Biochemist: The target is Csm3, the bacterial CRISPR system Cms endoribonuclease.

Target sequence: MKDENKAGKIRGLLGKFIITGTLRLETGLHIGSSQEFSGIGAVDSVIIRDPVTREPYIPGSSVKGKMRYLLARAYAGSGILGNIEDENECLKRLFGLSGNKIILSRLQFFDLFMTEESKEMLGRLNTDLYYSEIKFENTISRLTSIANPRQIERVPAGTEFEFKLTYNLEDSGELEEDMLNIGFGLRLLEDDYIGGSGTRGYGRIRFSEEFDWQFNDYSALRNETSPEGLEEKGRKSFERGRKGVLE

Starting minibinder: QNESEREYLEEILESALELIDIFERKKKNGMSEEEREYFYDQIMISFYILKTAYDVEDLEDLRELLREIFQ

Backbone model:
Amino acid sequence: MKDENKAGKIRGLLGKFIITGTLRLETGLHIGSSQEFSGIGAVDSVIIRDPVTREPYIPGSSVKGKMRYLLARAYAGSGILGNIEDENECLKRLFGLSGNKIILSRLQFFDLFMTEESKEMLGRLNTDLYYSEIKFENTISRLTSIANPRQIERVPAGTEFEFKLTYNLEDSGELEEDMLNIGFGLRLLEDDYIGGSGTRGYGRIRFSEEFDWQFNDYSALRNETSPEGLEEKGRKSFERGRKGVLE
Amino acid sequence: QNESEREYLEEILESALELIDIFERKKKNGMSEEEREYFYDQIMISFYILKTAYDVEDLEDLRELLREIFQ
């Protein structure tokens, strides 16, 4: 009975989960580079500088987009991915769909900024650069395929960023599947599913083992009674996904 | 959208197009399955990031090109 009335029925918001933690770099990542020099690793350079504060940060859209791809690839089995509209229904509601059929995304990722502890640590270690270090790296010219050594500004391994996402609960019956896939998506990001090797330029990451959970219950505004234990159900399903227990 | 993020997204697009060019040239000389998967994943991740960041309809021309290239 999920198709309640295609003629315009819009599901209301029952609540919002706010999930916070940290993301740690296991390897260094360079800051906002042109990839004209190397066709390998444009997506591994996910750190850019805020235009006002000059702080390095990771755009939330980069994490969200990569997570969507990894989940889609994991559920597709093999071969070339089809249209995004052919993704399973859970991925469509989590990440949204535009085009002929519009589904609003239930997920919002926030830009990830360094923790205060990491900023203090980097301020002591890299006095000549603002929260970064310089690394020597070869690049490859597109026209010649010849490696060009140069210095690349990089955020070092061990740096932590604040991580935050929100999940809009619209249907309590979908909560467990949605949270399972969110947790699994974070695991796929940690496992570096697409590369799995130390030769990749994209830095390996680890999310915190524990997350802070907040559930804002909006059901009273709709004159509805919220089912009991929604936060615990969501957390348990998320944790199963984080461990890769999908069966 | 701020200018740093816009510049980053433009670099992502340019890198994806360059990866496609490199892939096409290497494909003619034979390519291991591992190399093929690497190029596919890098290009597709770029596509998904761009689609997510711009919140627009599909980049149909790019997606069709990828299907032709990776058949």

Structural biologist: All structures and binding effects here are computed predictions, not experimental measurements.

Biochemist: Does E11R give the target a stronger partner than our first template, the starting binder?

Structural biologist: No, a far weaker one is predicted. The binder's Glu11, in helix 1, only grazes the target's Gly32 and Ser33. With arginine, the design has no reliable pose. Reversing the charge may matter, but such light contacts don't explain the loss.

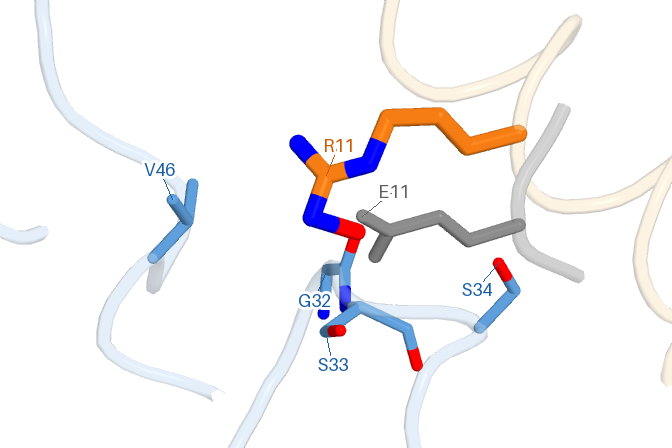
E11R near the target's Gly32, Ser33 and Ser34, with the old side chain gray, the new one orange and target residues blue. Dashes in these pictures mark polar contacts in a single prediction; the discussion ignores those that don't recur across predictions.

Biochemist: Will the target be bound less tightly after S15Y?

Structural biologist: Yes, much less tightly, by prediction. Ser15, a turn further along helix 1, brushes the target's Gly39 and Ala42. The tyrosine design finds no convincing placement, perhaps because a bulky ring cannot fit so near the target's backbone.

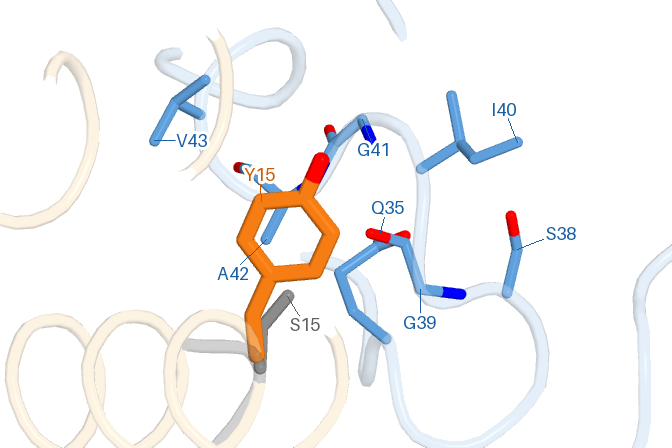
S15Y, laid onto the template's pose, near the target's Gly39, Gly41 and Ala42.

Biochemist: Is Y48Q likely to make the binder stickier?

Structural biologist: No, likely far less sticky. Tyr48, in helix 2, rests against the target's Gly65, Arg68, Tyr69, Leu81 and Ile84 and hydrogen-bonds to its Glu87. With glutamine, the pose becomes uncertain. An amide can hydrogen-bond too, so I suspect the ring's broad packing surface is what is missed.

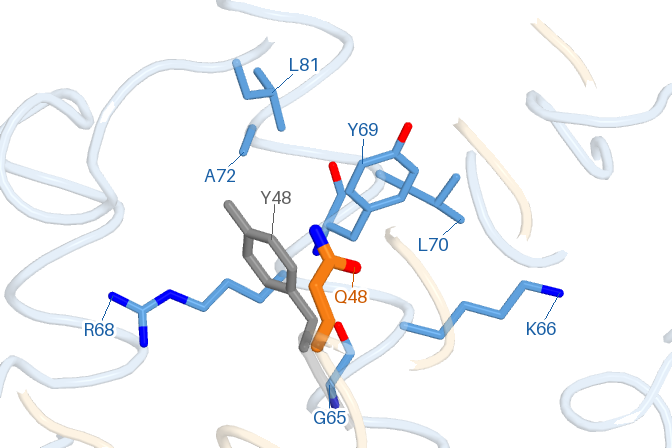
Y48Q, laid onto the template's pose, among the target's Gly65, Arg68, Tyr69 and Leu81.

Biochemist: Does T52N strengthen binding?

Structural biologist: No, predicted binding gets weaker. Thr52, in helix 2, nestles against the target's Ser61, Lys64 and Gly65. Asparagine gives that up for a hydrogen bond to the target's Arg68, and the binder's Asn2 leaves the target's Pro51. The bond apparently cannot repay the lost packing.

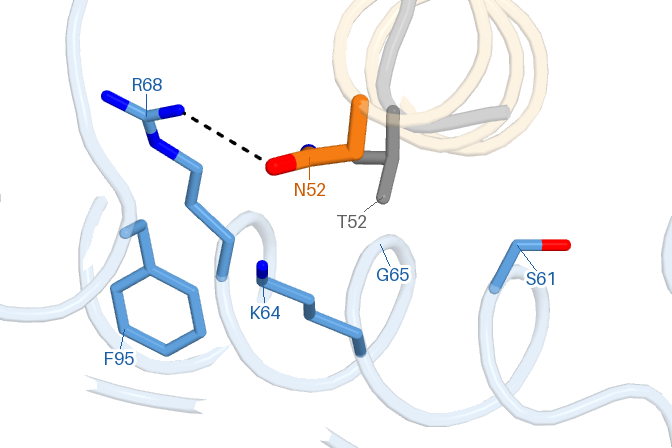
T52N beside the target's Ser61, Lys64, Gly65 and Arg68.

Biochemist: Could you check whether E11V makes a stronger partner than the template?

Structural biologist: It comes out far weaker in the prediction. Glutamate's light touch on the target's Gly32 and Ser33 gives way to no dependable pose. Valine is small and neutral, so added length or positive charge cannot be the whole trouble here, though its branching also suits helices poorly.

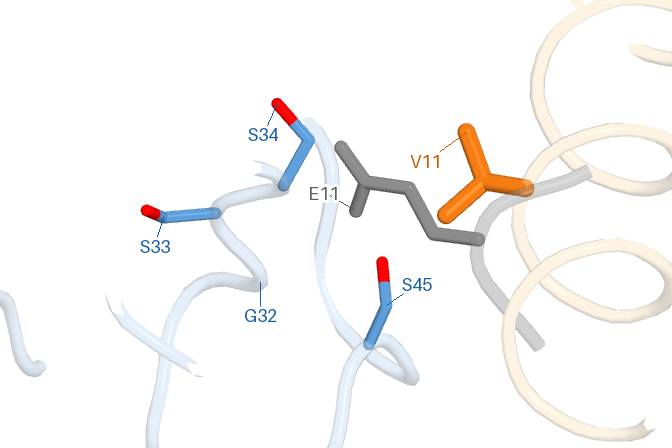
E11V near the target's Gly32, Ser33 and Ser34.

Biochemist: Is the target held less tightly after E11Y?

Structural biologist: Yes, the expected hold is much looser. Tyrosine also leaves the binder without a trustworthy placement. These very different replacements all remove the negative charge, so it may matter, although glutamate's faint contacts with the target's Gly32 and Ser33 don't show why. The starting binder remains the template.

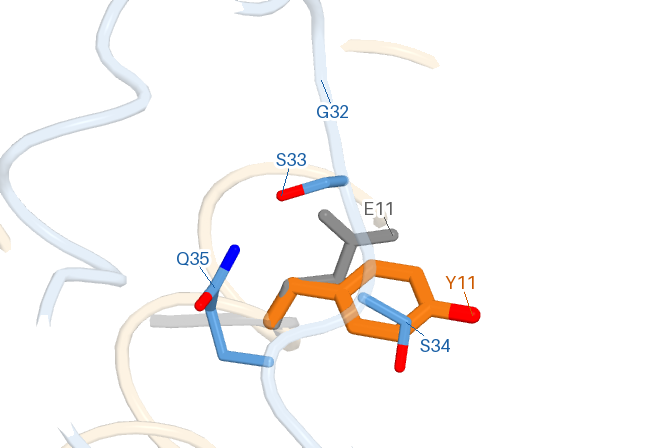
E11Y, laid onto the template's pose, near the target's Gly32, Ser33, Ser34 and Gln35.

Biochemist: Should S4R make the binder stickier?

Structural biologist: Yes, likely stickier. Ser4, early in helix 1, hydrogen-bonds to the backbone of the target's Arg49. Arginine instead forms salt bridges with the target's Asp50 and Asp111 and lies against its Pro51, Tyr57 and Phe113. A long side chain with a positive tip seems well matched to this acidic, ring-lined patch.

Elsewhere, the binder's Thr52 trades its contact with the target's Ser61 for a hydrogen bond to Arg68, and the binder's Asn2 leaves Pro51. This design becomes the template.

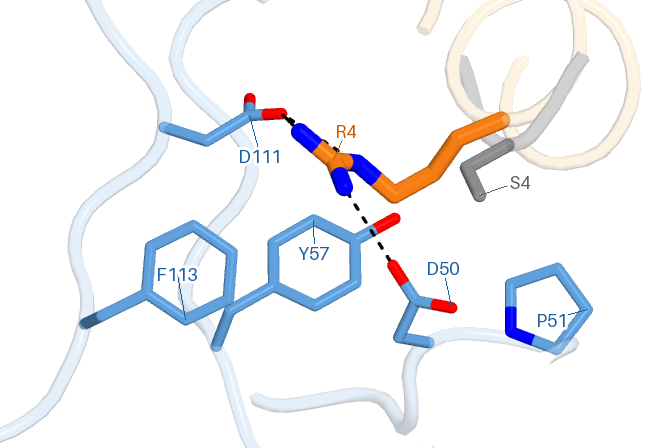
S4R, with the old binder laid onto the new pose, among the target's Asp50, Pro51, Tyr57, Asp111 and Phe113.

Biochemist: Does K51Y strengthen the binding?

Structural biologist: Yes, the modelled binding is stronger. Lys51, in helix 2, leans on the target's Ile84, and so does tyrosine, whose ring plausibly covers that hydrophobic side chain better. The binder's Glu11 also gains contact with the target's Phe37, and its Val56 backbone bonds to the target's Ser98, so the benefit may not all be local. Tyr51 joins Arg4 in the template.

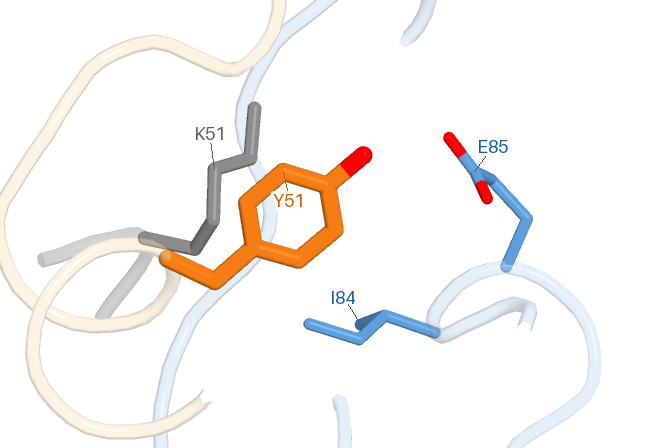
K51Y beside the target's Ile84 and Glu85.

Biochemist: Would R63Y give the target a stronger partner?

Structural biologist: Yes, a stronger one is predicted. Arg63, in helix 3, forms a salt bridge with the target's Glu85. Tyrosine instead settles against the target's Leu81 and Ile84 and hydrogen-bonds to their backbone. Covering hydrophobic side chains while satisfying backbone groups seems worth more than the charge pair.

The binder's Met44 and Tyr48 also reach the target's Ile80, and its Asp55 bonds to the backbone of the target's Gly99, while the Val56 bond disappears. The template now includes Tyr63.

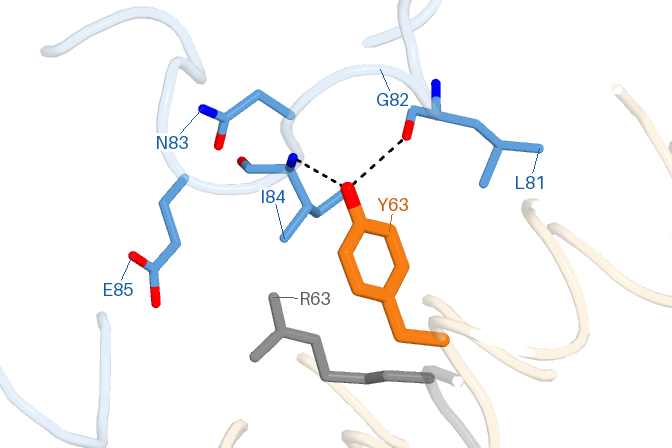
R63Y along the target's Leu81, Ile84 and Glu85.

Biochemist: Will the target be bound less tightly after T52A?

Structural biologist: Yes, less tightly in the model. In this template, Thr52 touches the target's Lys64 and Phe95 and hydrogen-bonds to its Arg68. Alanine touches Ser61 and Lys64 but loses the others. Among the changes elsewhere, the binder's Glu37 pairs with the target's Arg73, but its Glu5 nears the like-charged target Asp111. Taken with asparagine, this suggests threonine suits the site by offering both compact packing and a hydroxyl.

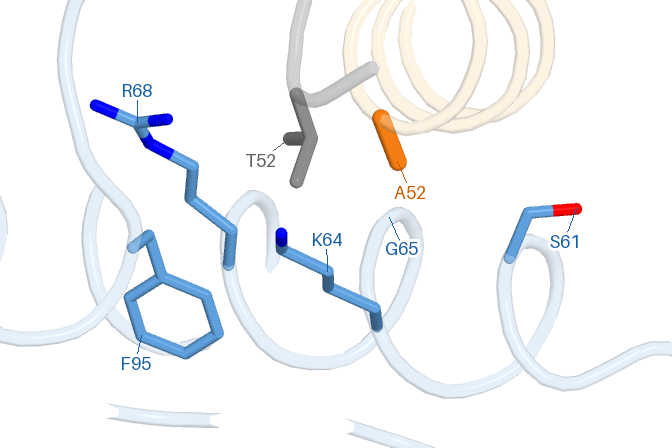
T52A beside the target's Ser61, Lys64, Arg68 and Phe95.

Biochemist: Is S15E likely to make the binder stickier?

Structural biologist: No, likely less sticky. Ser15 now hydrogen-bonds to the backbone of the target's Ala42. Glutamate bonds to the target's Ser197 instead, but sits near its Glu36, another negative charge. The pose shifts, and the binder's Met44 and Tyr48 lose the target's Ile80. Both tyrosine and glutamate outsize serine, so space may be limiting, with repulsion an added cost here.

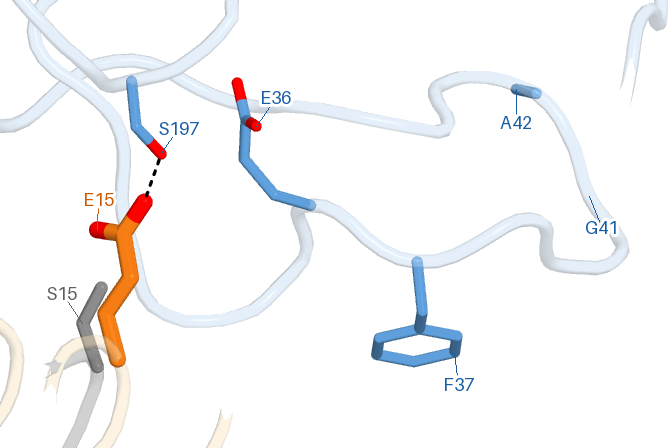
S15E near the target's Glu36, Ala42 and Ser197.

Biochemist: Does Q71E strengthen binding?

Structural biologist: No, predicted binding stays about the same. Neither glutamine nor glutamate at the binder's C-terminus keeps any lasting contact with the target, so the charge presumably has little to act on. The binder's Lys26 loses its hydrogen bond to the target's Ser145, with no evident cost. The template keeps Gln71.

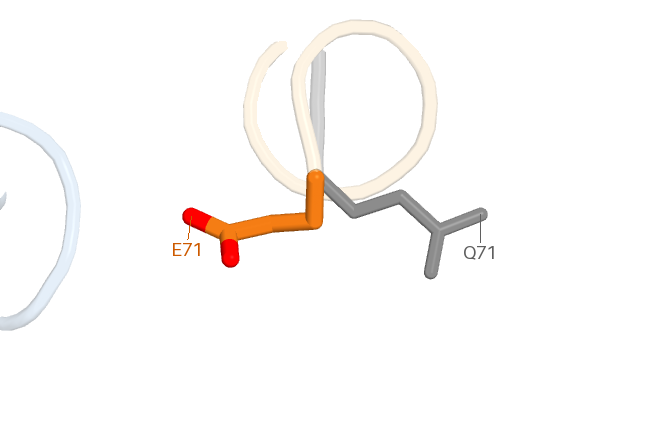
Q71E, with no target residue close enough to be drawn.

Biochemist: Does R67M make a stronger partner than the template?

Structural biologist: No, an equivalent one, as computed. Arg67, in helix 3, lies against the target's Leu81 and hydrogen-bonds to its backbone. Methionine lacks that bond but touches both Leu81 and Gly82. The binder's Tyr48 contact and Tyr63 bond with the target's Ile84 also go, as does the Lys26 bond. A long side chain covering Leu81 may be enough here. Arg67 stays.

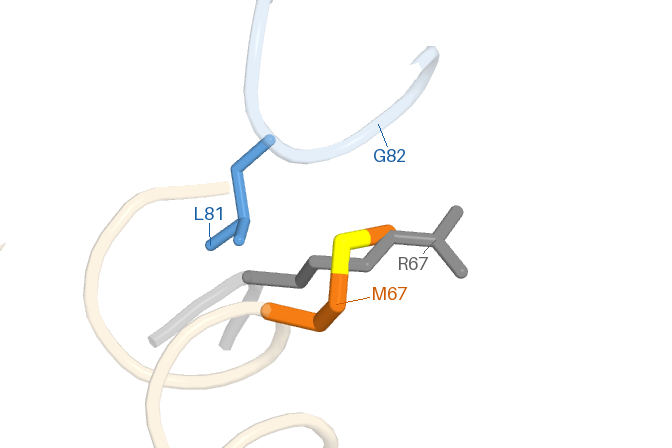
R67M beside the target's Leu81 and Gly82.

Biochemist: Is the target held less tightly after L66M?

Structural biologist: Yes, a looser hold is predicted. Leu66, in helix 3, only skims the target's Leu81, and methionine makes no persistent contact. The binder's Met44 and Tyr48 lose the target's Ile80 and the Lys26 bond goes, although its Tyr40 and Tyr48 gain other contacts on that loop-side patch. Leucine may help position the binder's helices, but its direct contact doesn't explain the result.

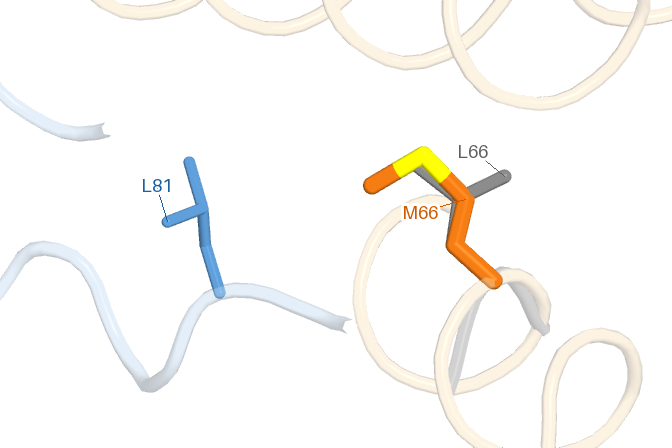
L66M near the target's Leu81.

Biochemist: Is Y40W likely to make the binder stickier?

Structural biologist: No, likely less sticky. Tyr40, in helix 2, lightly touches the target's Tyr69, Ile80 and Leu81, while tryptophan only brushes Tyr69. The binder's Met44 and Tyr48 lose the target's Ile80, and Tyr48 loses Ile84 too. The larger ring seems to disturb its neighbors' packing without adding any of its own. Tyr40 stays.

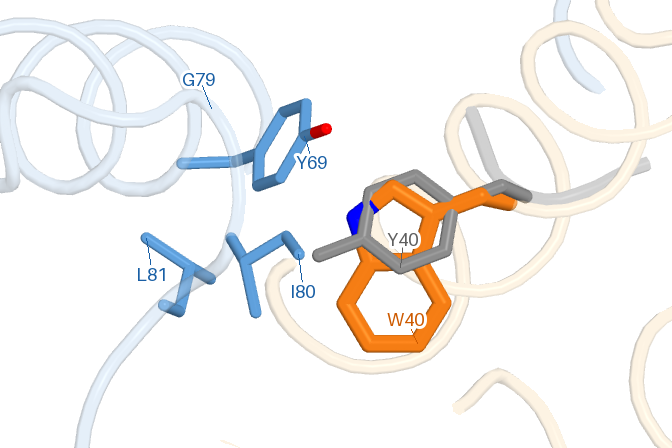
Y40W near the target's Tyr69, Ile80 and Leu81.

Biochemist: Which design comes out best overall?

Structural biologist: The one carrying S4R, K51Y and R63Y. It is predicted to bind far better than the starting binder, with a confidently modelled interface.

Final sequence: QNEREREYLEEILESALELIDIFERKKKNGMSEEEREYFYDQIMISFYILYTAYDVEDLEDLYELLREIFQ

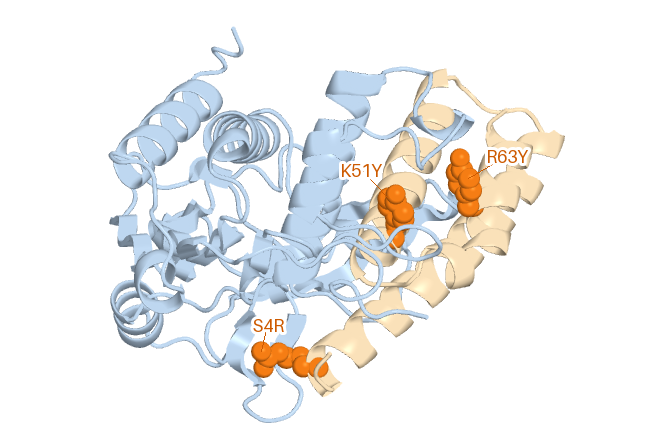
The final complex, with the target pale blue, the binder pale orange and the side chains changed by S4R, K51Y and R63Y as orange spheres.

Biochemist: What does this target want from a binder?

Structural biologist: The predictions favor broad packing around the target's Tyr69, Ile80, Leu81 and Ile84, supplied by the binder's Tyr48, Tyr51 and Tyr63, with Met44 alongside. They also favor a long positive side chain at binder position 4, reaching the target's Asp50 and Asp111. Snug sites seem to need small hydroxyl side chains: Ser15 by the target's Ala42, and Thr52 by its Lys64 and Arg68.

The binder's Tyr8, Asp41 and Ile45 also carry the modelled interface, meeting the target's Ser62, Arg73 and Val43 respectively, though no swap tests them. Binder positions 67 and 71 tolerate the swaps tried.

The predictions argue against enlarging binder position 15 or putting an acid near the target's Glu36, removing the ring at 48, and shrinking or lengthening Thr52. They also favor keeping the binder's Glu11, Tyr40 and Leu66, a reminder that a residue with little direct contact is not necessarily free to change.